# Swapping side chains in a minibinder against a CENP-V/GFA domain-containing protein

The target was a CENP-V/GFA domain-containing protein from Gammaproteobacteria.

Target sequence: MNDTTLDNNQQEEAIQGSCLCGAVTYQYTGEPKGFQYCHCSRCQKVSGSAHGSIMFVKPEQFSWLSGEALVHRFEVPEAKFYASCFCSNCGSSLPWEVKGANNIAIPAGTLDKDPGIKPRRNIFYDSKASWFESSGDLKCFSEGPERK

Starting binder: GSSRVWSLEEFLREAIESEDDDFARLAVIVLDDDDDPSDEAERLLRRMARESPKNRWMGEEFLELIRERRRRQ

A model of the two together, with the target as the first chain:
């Protein structure tokens, strides 16, 4: 006799992210709304890198899974909308609500899985770091430089 | 104070008129989220492309994206 139970507990596909220490975790569902590189000085400072790599989702797509109490928000005093969030334990940049635009900005480096889209554009490119070099203009090694 | 959600048109108007880059920054976010911008938003993008040297790229980029969406019907 065949058991034809159709009730598979199908979970909506979610893409998770986390901070360096792993104490803060989050997820989003559905399609991202935008993805871009930002070369402005604020994004350089927040990332400690040549530019920010920021993906956007709507608040209804996003939820914290663990460690929300460790998330600290800094609002740039002279800015109307710019903020950042970070893990108070390890310092990793974390998703932040873009108040005024009803969006969540996700630092793409905190994603644990490929979001399936690429950045659409560079913005504030004239503000780029003086030392910025496109990775296409650099030698690439699979591991370290001396590995075969 | 209370924080409110701004419309795309509000961000576009301020991006044309203000020295503050925050309005342009947020306009890009909202434009990427907006599947069918209003006729007023489209007019503001045209004005931006013509009258806002630092944000001309945004007017041009998003007008082309709107045209592309309309061609696909």
């Amino acid at each position: 006799m065949n058991d034809t139970t159709l009730d598979n507990n199908q979970q909506e596909e979610a893409i998770q992210g986390s901070c360096l220490c792993g104490a803060v975790t989050y997820q989003y569902t559905g399609e991202p709304k935008g993805f871009q590189y930002c070369h402005c000085s604020r994004c350089q400072k927040v990332s400690g890198s040549a530019h920010g790599s920021i993906m956007f989702v709507k608040p209804e797509q996003f939820s914290w899974l663990s460690g929300e109490a460790l998330v600290h928000r800094f609002e740039v005093p002279e800015a109307k909308f710019y903020a950042s969030c970070f893990c108070s334990n390890c310092g990793s940049s974390l998703p932040w609500e873009v108040k005024g635009a009803n969006n969540i900005a996700i630092p793409a480096g905190t994603l644990d899985k490929d979001p399936g889209i690429k950045p659409r554009r560079n913005i504030f490119y004239d503000s780029k770091a003086s030392w910025f070099e496109s990775s296409g203009d650099l030698k690439c090694f699979s591991e370290g430089p001396e590995r075969k | 104070g209370s924080s409110r959600v701004w419309s795309l048109e509000e961000f576009l108007r301020e991006a044309i008129e203000s020295e503050d880059d925050d309005f342009a920054r947020l306009a890009v976010i909202v434009l990427d989220d907006d599947d069918d911008p209003s006729d007023e938003a489209e007019r503001l993008l045209r004005r931006m492309a013509r009258e806002s040297p630092k944000n001309r790229w945004m007017g041009e980029e998003f007008l082309e994206l709107i045209r592309e969406r309309r061609r696909r019907q």

None of these binders was made or tested; all structures and effects on binding were predicted.

## Valine 5 to alanine, phenylalanine 11 to methionine, phenylalanine 62 to alanine

These binder swaps were expected to weaken binding. Val5 had rested against target Asn102 and Phe62 against target Arg121, and the shorter alanines gave up most of that contact. Met11 touched target Ala101, whereas the original ring had met Phe81 and Gly100. Thinner packing plausibly explained the loss, and the starting binder remained the parent sequence.

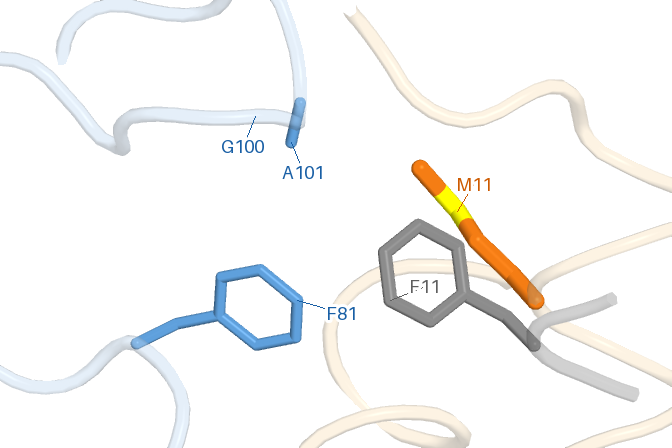
Phenylalanine 11 to methionine, with the old side chain in gray, the new one in orange, and target Phe81, Gly100 and Ala101 in blue. Throughout, dashed lines are the polar contacts of just the one model drawn; the discussion ignores those that don't recur across predictions.

## Aspartate 21 to arginine, leucine 26 to tyrosine, aspartate 32 to serine

In the prediction, these swaps rendered the binder far less sticky. Asp21 had touched target Phe124, Leu26 had nestled against target Phe81, Val98 and Ala101, and Asp32 had formed salt bridges with target Arg120 and Arg121. The design could not be placed reliably, so crowding at position 26 and lost charge pairing were only possible explanations.

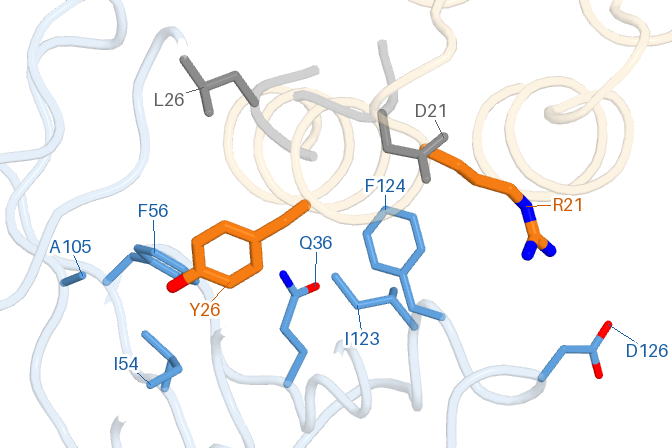
Leucine 26 to tyrosine and aspartate 21 to arginine, overlaid on the parent's pose near target Phe56 and Phe124.

## Arginine 4 to glutamine, leucine 26 to arginine, aspartate 32 to tyrosine

According to the structural model, this design sharply decreased binding and had no dependable bound arrangement. Arg4 had only grazed target Gly100. The other swaps looked costlier: one put a charge where leucine had met a hydrophobic patch, and the other removed the acid facing target Arg120 and Arg121.

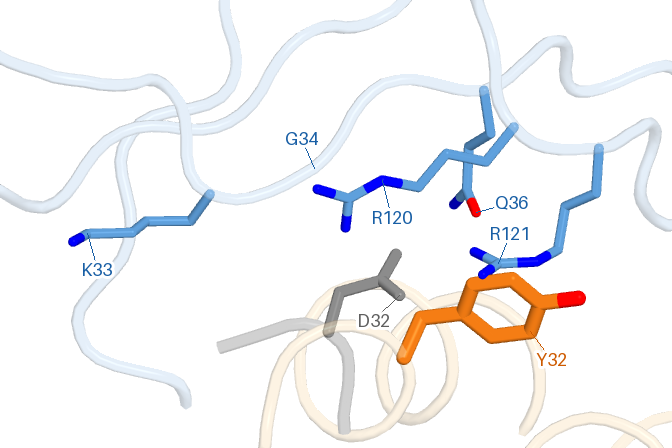
Aspartate 32 to tyrosine, overlaid on the parent's pose near target Gln36, Arg120 and Arg121.

## Aspartate 22 to arginine, valine 28 to methionine, aspartate 33 to phenylalanine

With these swaps, the complex was predicted to form much less readily. Asp22 had paired with target Arg42 and Asp33 with target Lys58, while Val28 had made only glancing contact. An arginine facing Arg42 could have turned attraction into repulsion, although the new geometry was too uncertain to confirm this.

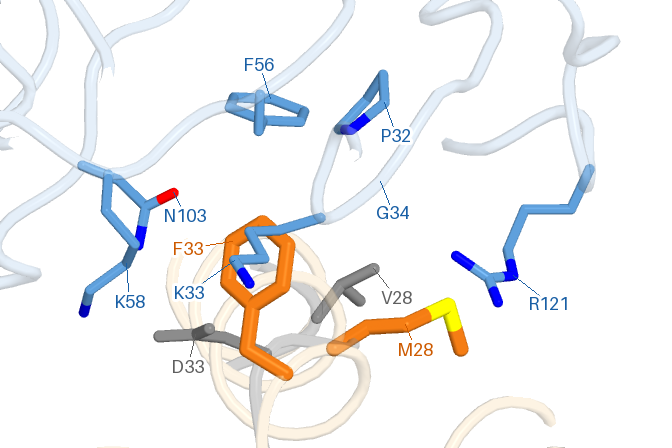
Aspartate 33 to phenylalanine and valine 28 to methionine, near target Lys33, Lys58 and Arg121.

## Leucine 26 to methionine, isoleucine 29 to tryptophan, leucine 65 to isoleucine

Relative to the parent sequence, these swaps made the modelled interaction weaker. Trp29 kept target Phe56 and reached Ile54, Trp96 and Val98, but left Asn103. Binder Met26 and Val30 no longer met target Ala101, and position 65 stayed marginal. The bulky ring may have gained its contacts at its neighbours' expense.

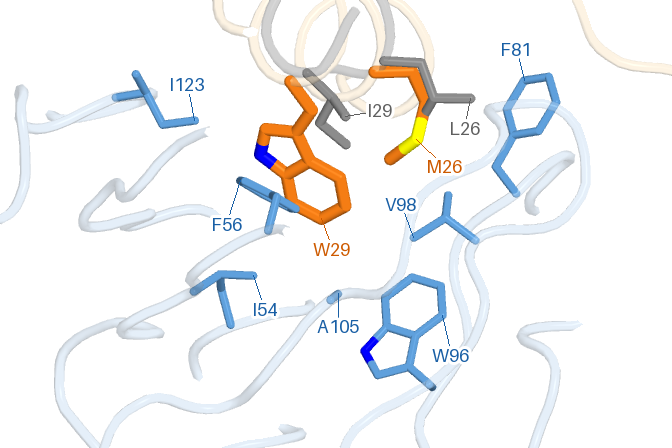
Isoleucine 29 to tryptophan and leucine 26 to methionine, near target Phe56, Phe81, Trp96 and Val98.

## Arginine 25 to methionine, aspartate 33 to alanine, glutamate 61 to aspartate

The computed interface after these swaps was plausibly less stable. Met25 removed a positive charge near target Arg42 while keeping its aromatic contacts, and Asp61 gained salt bridges to target Arg120 and Arg121. However, Ala33 lost the bridge to target Lys58, and binder Leu26 slipped off target Val98 and Ala101. Those losses may have outweighed the gains.

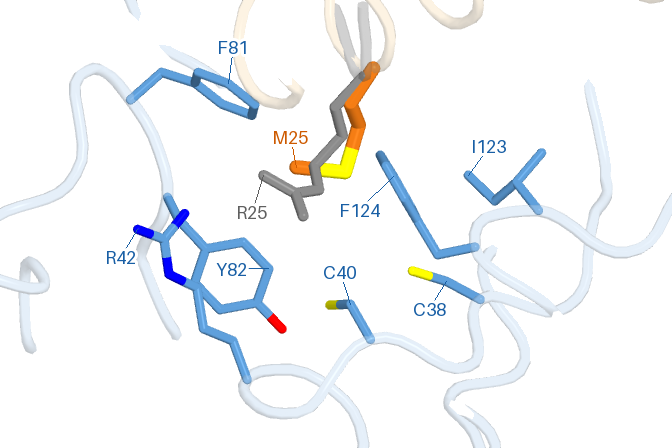
Arginine 25 to methionine, near target Arg42, Tyr82 and Phe124.

## Tryptophan 6 to tyrosine, phenylalanine 23 to leucine, phenylalanine 62 to leucine

This combination was expected to weaken binding severely, and it yielded no trustworthy placement. Trp6 and Phe23 had both leaned on target Phe81, with the Trp6 backbone hydrogen-bonded to target Gly100, while Phe62 had met target Arg121. Though chemically conservative, the swaps all shrank broad aromatic surfaces, which may have loosened the fit.

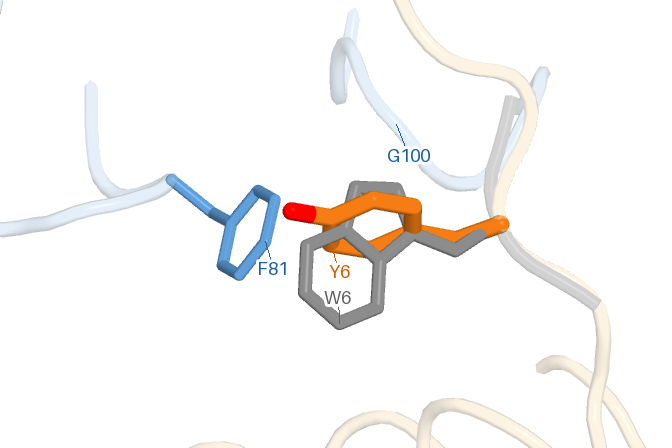
Tryptophan 6 to tyrosine, overlaid on the parent's pose beside target Phe81 and Gly100.

## Serine 3 to histidine, aspartate 21 to phenylalanine, aspartate 33 to leucine

These swaps left the modelled binder far less sticky. His3 lost serine's contact with target Lys99, Phe21 added target Cys40, and Leu33 traded the bridge to target Lys58 for contact with Asn103. The binder also shifted: its Asp20 paired with target Arg42, but its Asp32 separated from target Arg120. Extra hydrophobic surface apparently did not compensate.

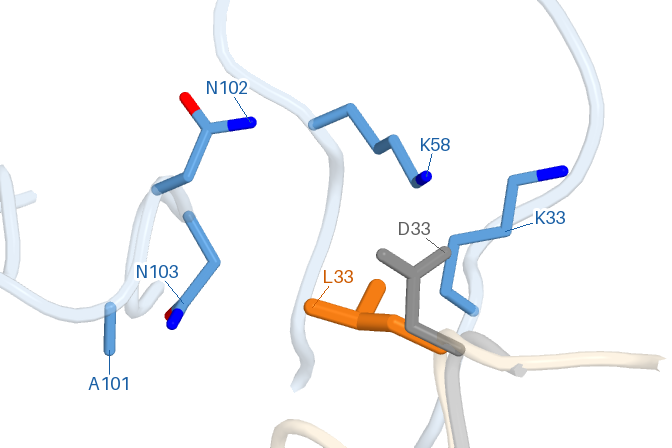
Aspartate 33 to leucine, near target Lys33, Lys58 and Asn103.

## Serine 2 to valine, aspartate 33 to alanine, arginine 46 to glutamate

According to the model, these swaps increased binding. Ser2 had lacked a steady partner, whereas nonpolar Val2 settled against target Phe81 and Lys99. Ala33 still touched target Lys33 but surrendered the Lys58 bridge, and position 46 stayed off the interface. Valine's packing was a plausible contributor, though it was not tried alone. This design became the parent sequence.

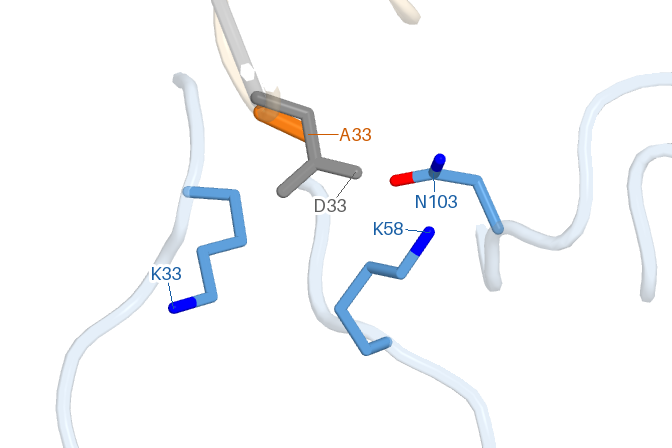
Aspartate 33 to alanine, near target Lys33, Lys58 and Asn103.

## Arginine 4 to glycine, valine 28 to isoleucine, alanine 33 to aspartate

After these swaps, the complex was predicted to form less readily. Asp33 restored the bridge to target Lys58 and Ile28 reached target Ile123, but binder Val2 lost target Lys99. Glycine may have made the N-terminal loop floppier; the contacts alone did not explain the decline.

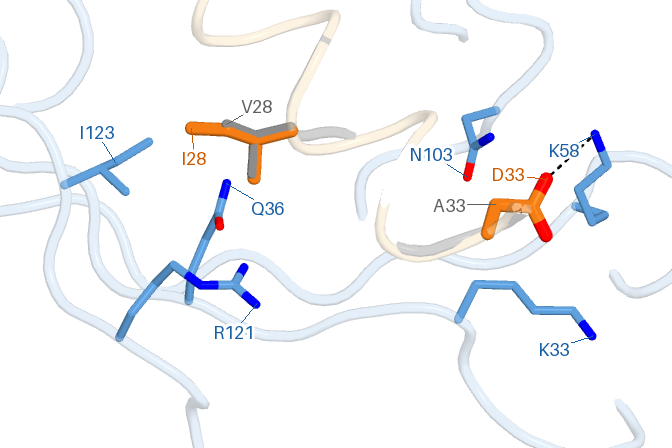
Alanine 33 to aspartate and valine 28 to isoleucine, near target Lys33, Lys58 and Ile123.

## Aspartate 22 to isoleucine, arginine 25 to phenylalanine, leucine 26 to phenylalanine

Compared with the parent sequence, this design had a weaker predicted interaction. Phe25 spread across a target patch including Ile54, Tyr82 and Phe124, and Phe26 added target Tyr82 and Trp96. Ile22, however, could keep neither the salt bridge to target Arg42 nor the hydrogen bond to the target's Lys80 backbone. Broader packing seemed a poor exchange for those polar links.

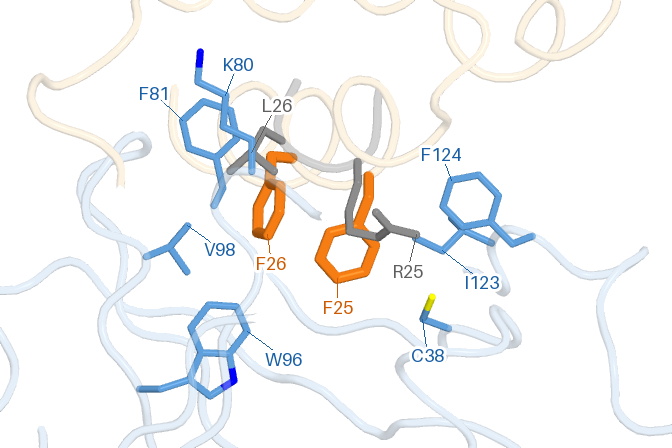
Arginine 25 and leucine 26, each swapped to phenylalanine, near target Phe81, Trp96 and Phe124.

## Arginine 25 to glutamate, leucine 26 to lysine, valine 28 to alanine

The modelled interface was plausibly much less stable after these swaps. Contacts changed little: Glu25 still met target Phe124, Lys26 still met target Phe81 and Val98, and Ala28 stayed peripheral, although binder Phe23 lost target Lys80. One possible cost was stripping water from charged lysine among hydrophobic neighbours.

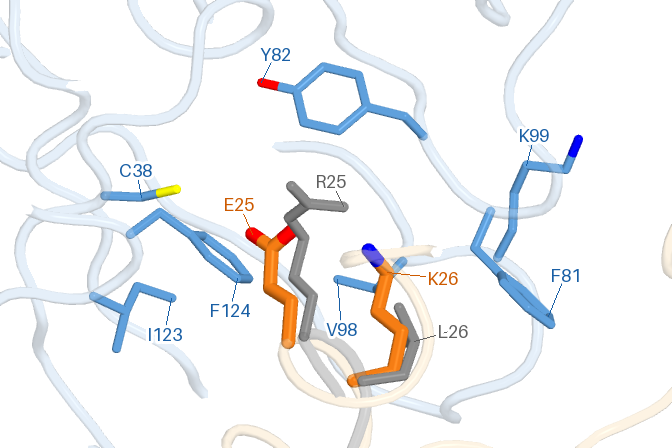
Arginine 25 to glutamate and leucine 26 to lysine, near target Phe81, Val98 and Phe124.

## Glycine 1 to asparagine, phenylalanine 11 to leucine, leucine 26 to alanine

These swaps were expected to improve binding. Gly1 had made no lasting contact, but Asn1 hydrogen-bonded to target Arg73 and the backbone of Ala79 and Tyr82, lying against Glu75, Lys80 and Phe81. An amide can both donate and accept hydrogen bonds, which suited this loop. Binder Val2 also gained a backbone bond to target Lys80, while leaving Lys99.

The smaller Leu11 and Ala26 retained only target Phe81, so the new terminal network was the likeliest source of the gain, though no swap was isolated. This design became the parent sequence.

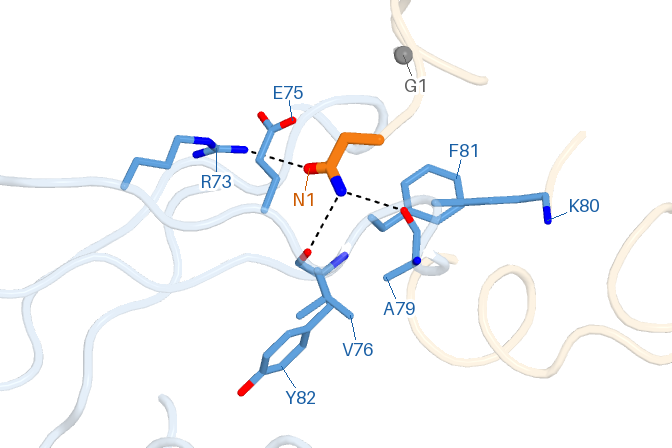
Glycine 1 to asparagine, with the old binder overlaid on the new pose, near target Arg73, Ala79 and Tyr82.

## Arginine 4 to glutamate, arginine 25 to glutamine, phenylalanine 62 to isoleucine

In the prediction, these swaps made the binder less sticky. Gln25 kept target Phe124 and removed the like charge near Arg42, while positions 4 and 62 still only brushed the target. Binder Val2 lost its packing against target Lys80, but the contacts otherwise offered little explanation.

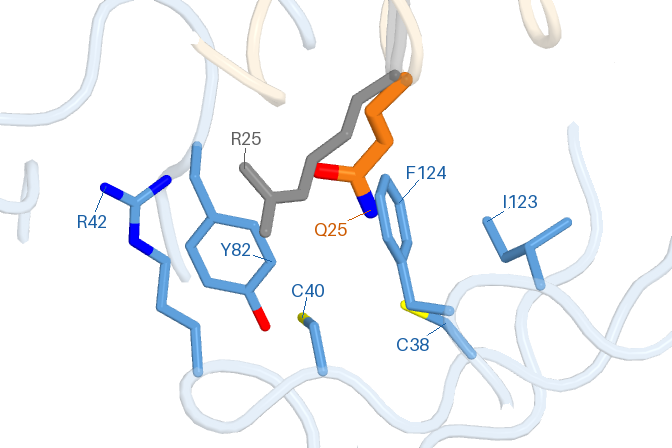
Arginine 25 to glutamine, near target Arg42, Tyr82 and Phe124.

## Arginine 4 to glutamate, valine 5 to isoleucine, phenylalanine 62 to valine

The model indicated that these swaps greatly decreased binding. Glu4 stayed peripheral, Ile5 added target Gly100, and Val62 lost touch with the target. Although unchanged, binder Asn1 lost its hydrogen bond to target Arg73 and its backbone pairing with Ala79, and binder Arg69 approached the like-charged target Arg120. The damage therefore appeared partly indirect.

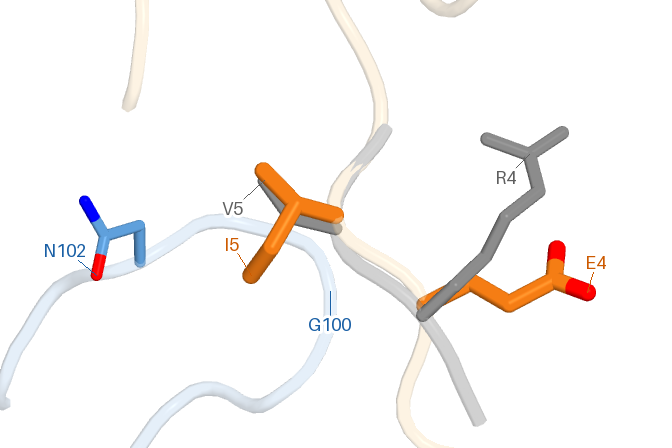
Valine 5 to isoleucine and arginine 4 to glutamate, near target Gly100 and Asn102.

## Asparagine 1 to histidine, aspartate 32 to leucine, glutamate 61 to asparagine

With these swaps, the complex was expected to form far less readily. His1 stayed against the target loop but lacked asparagine's bonds to target Arg73 and Ala79. Neutral Leu32 and Asn61 gave up the salt bridges to target Arg120 and Arg121. Disturbing both polar regions together plausibly explained the large loss.

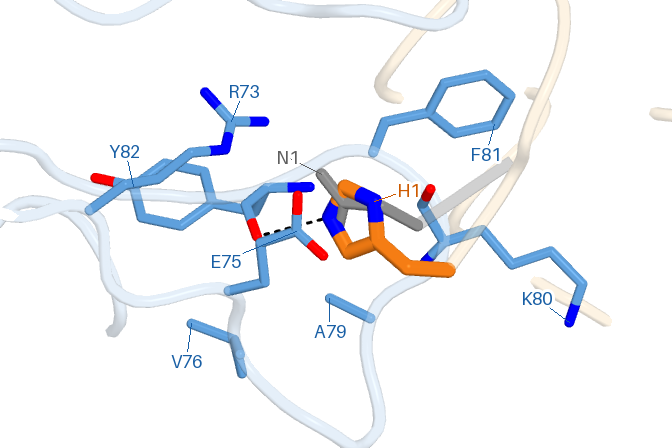
Asparagine 1 to histidine, near target Arg73, Glu75, Ala79 and Lys80.

## Alanine 26 to aspartate, isoleucine 29 to asparagine, glutamate 61 to methionine

Against the parent sequence, these swaps made the predicted interaction far weaker, with no reliable bound structure. Ala26 had touched target Phe81, Ile29 had covered target Phe56, Val98 and Asn103, and Glu61 had paired with target Arg121. The chemistry was probably mismatched, offering polar groups to a largely hydrophobic patch and a nonpolar group to a charge.

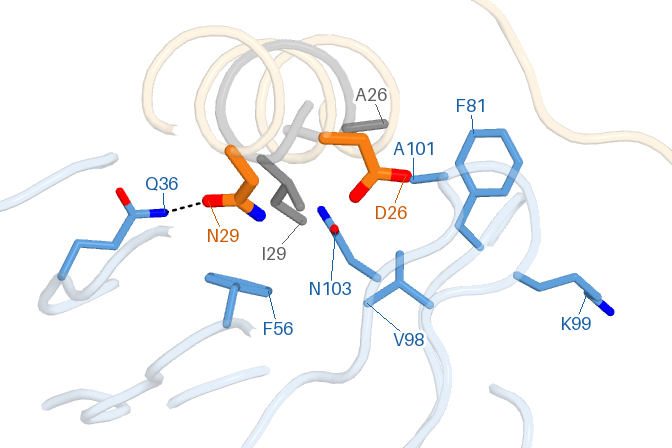
Isoleucine 29 to asparagine and alanine 26 to aspartate, near target Phe56, Phe81 and Val98.

## Arginine 4 to phenylalanine, valine 5 to threonine, phenylalanine 23 to methionine

The predicted interface after these swaps was plausibly less stable. Met23 preserved contact with target Lys80 and Phe81, Phe4 scarcely reached the target, and Thr5 loosened from target Asn102. Binder Asn1 again lost target Arg73, Glu75 and the backbone pairing with Ala79, suggesting that it depended on the loop behind it.

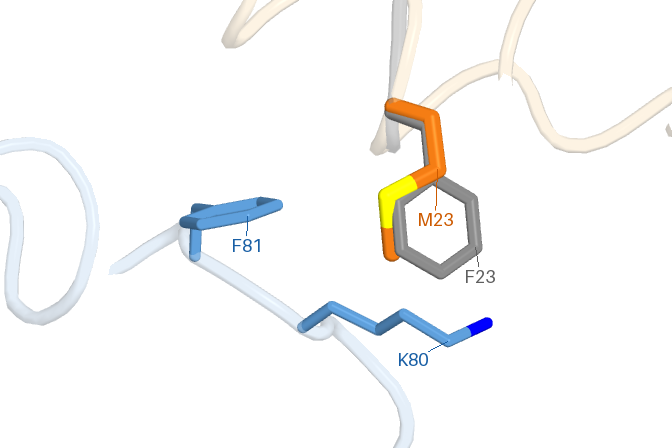
Phenylalanine 23 to methionine, beside target Lys80 and Phe81.

## Aspartate 21 to glutamate, aspartate 22 to asparagine, aspartate 32 to serine

These swaps rendered the modelled binder much less sticky. Glu21 left target Phe124, Asn22 reduced the salt bridge with target Arg42 to a hydrogen bond, and Ser32 touched target Phe56 instead of pairing with Arg120 and Arg121. Binder Asn1 also lost target Arg73. Polarity without charge seemed insufficient at positions 22 and 32.

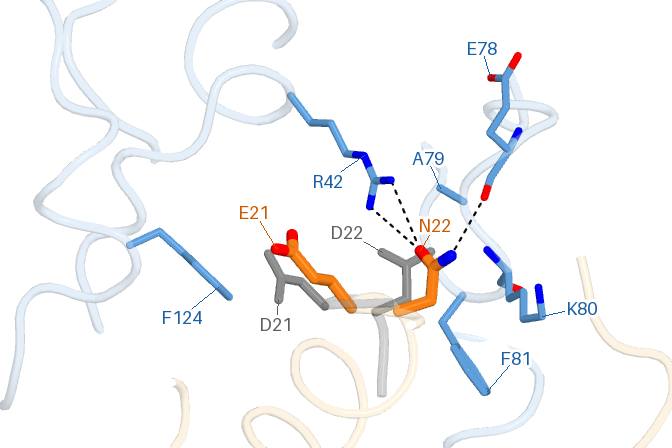
Aspartate 22 to asparagine and aspartate 21 to glutamate, near target Arg42, Lys80 and Phe124.

## What this target wanted from a binder

The best design was predicted to bind far better than the start. It carried glycine 1 to asparagine, serine 2 to valine, phenylalanine 11 to leucine, leucine 26 to alanine, aspartate 33 to alanine and arginine 46 to glutamate.

Final sequence: NVSRVWSLEELLREAIESEDDDFARAAVIVLDADDDPSDEAERLLERMARESPKNRWMGEEFLELIRERRRRQ

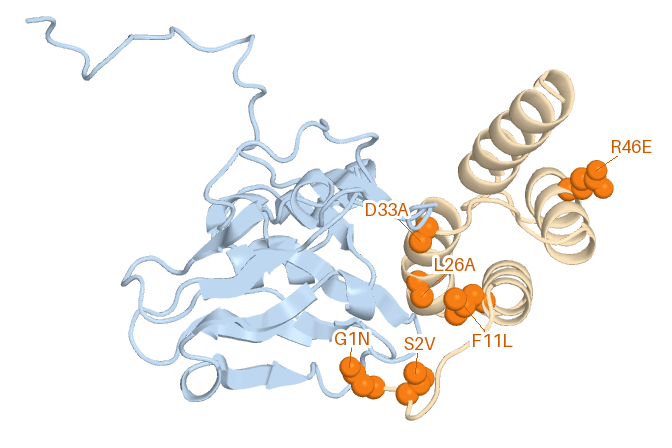
The final complex, with the target in pale blue, the binder in pale orange and the changed side chains as orange spheres.

Because swaps always came in groups, preferences at single positions were inferences. The predictions favored a hydrogen-bonding Asn1 and a compact, nonpolar Val2 against the target loop around Lys80, with Val5 retained behind them. They favored surrounding target Phe81 with aromatic Trp6 and Phe23, aliphatic Leu11 and small Ala26, while hydrophobic Ile29 covered target Phe56 and Val98.

Around this core, the predictions favored acids: Asp22 facing target Arg42, Asp32 facing target Arg120 and Arg121, and Glu61 also pairing with Arg121, against which binder Trp57 rested. The acid at binder position 33 was dispensable. Designs fared worse when they removed the acid at 22 or 32, put bulky or charged residues at 26, made 29 polar or larger, or loosened the N-terminal hydrogen bonds.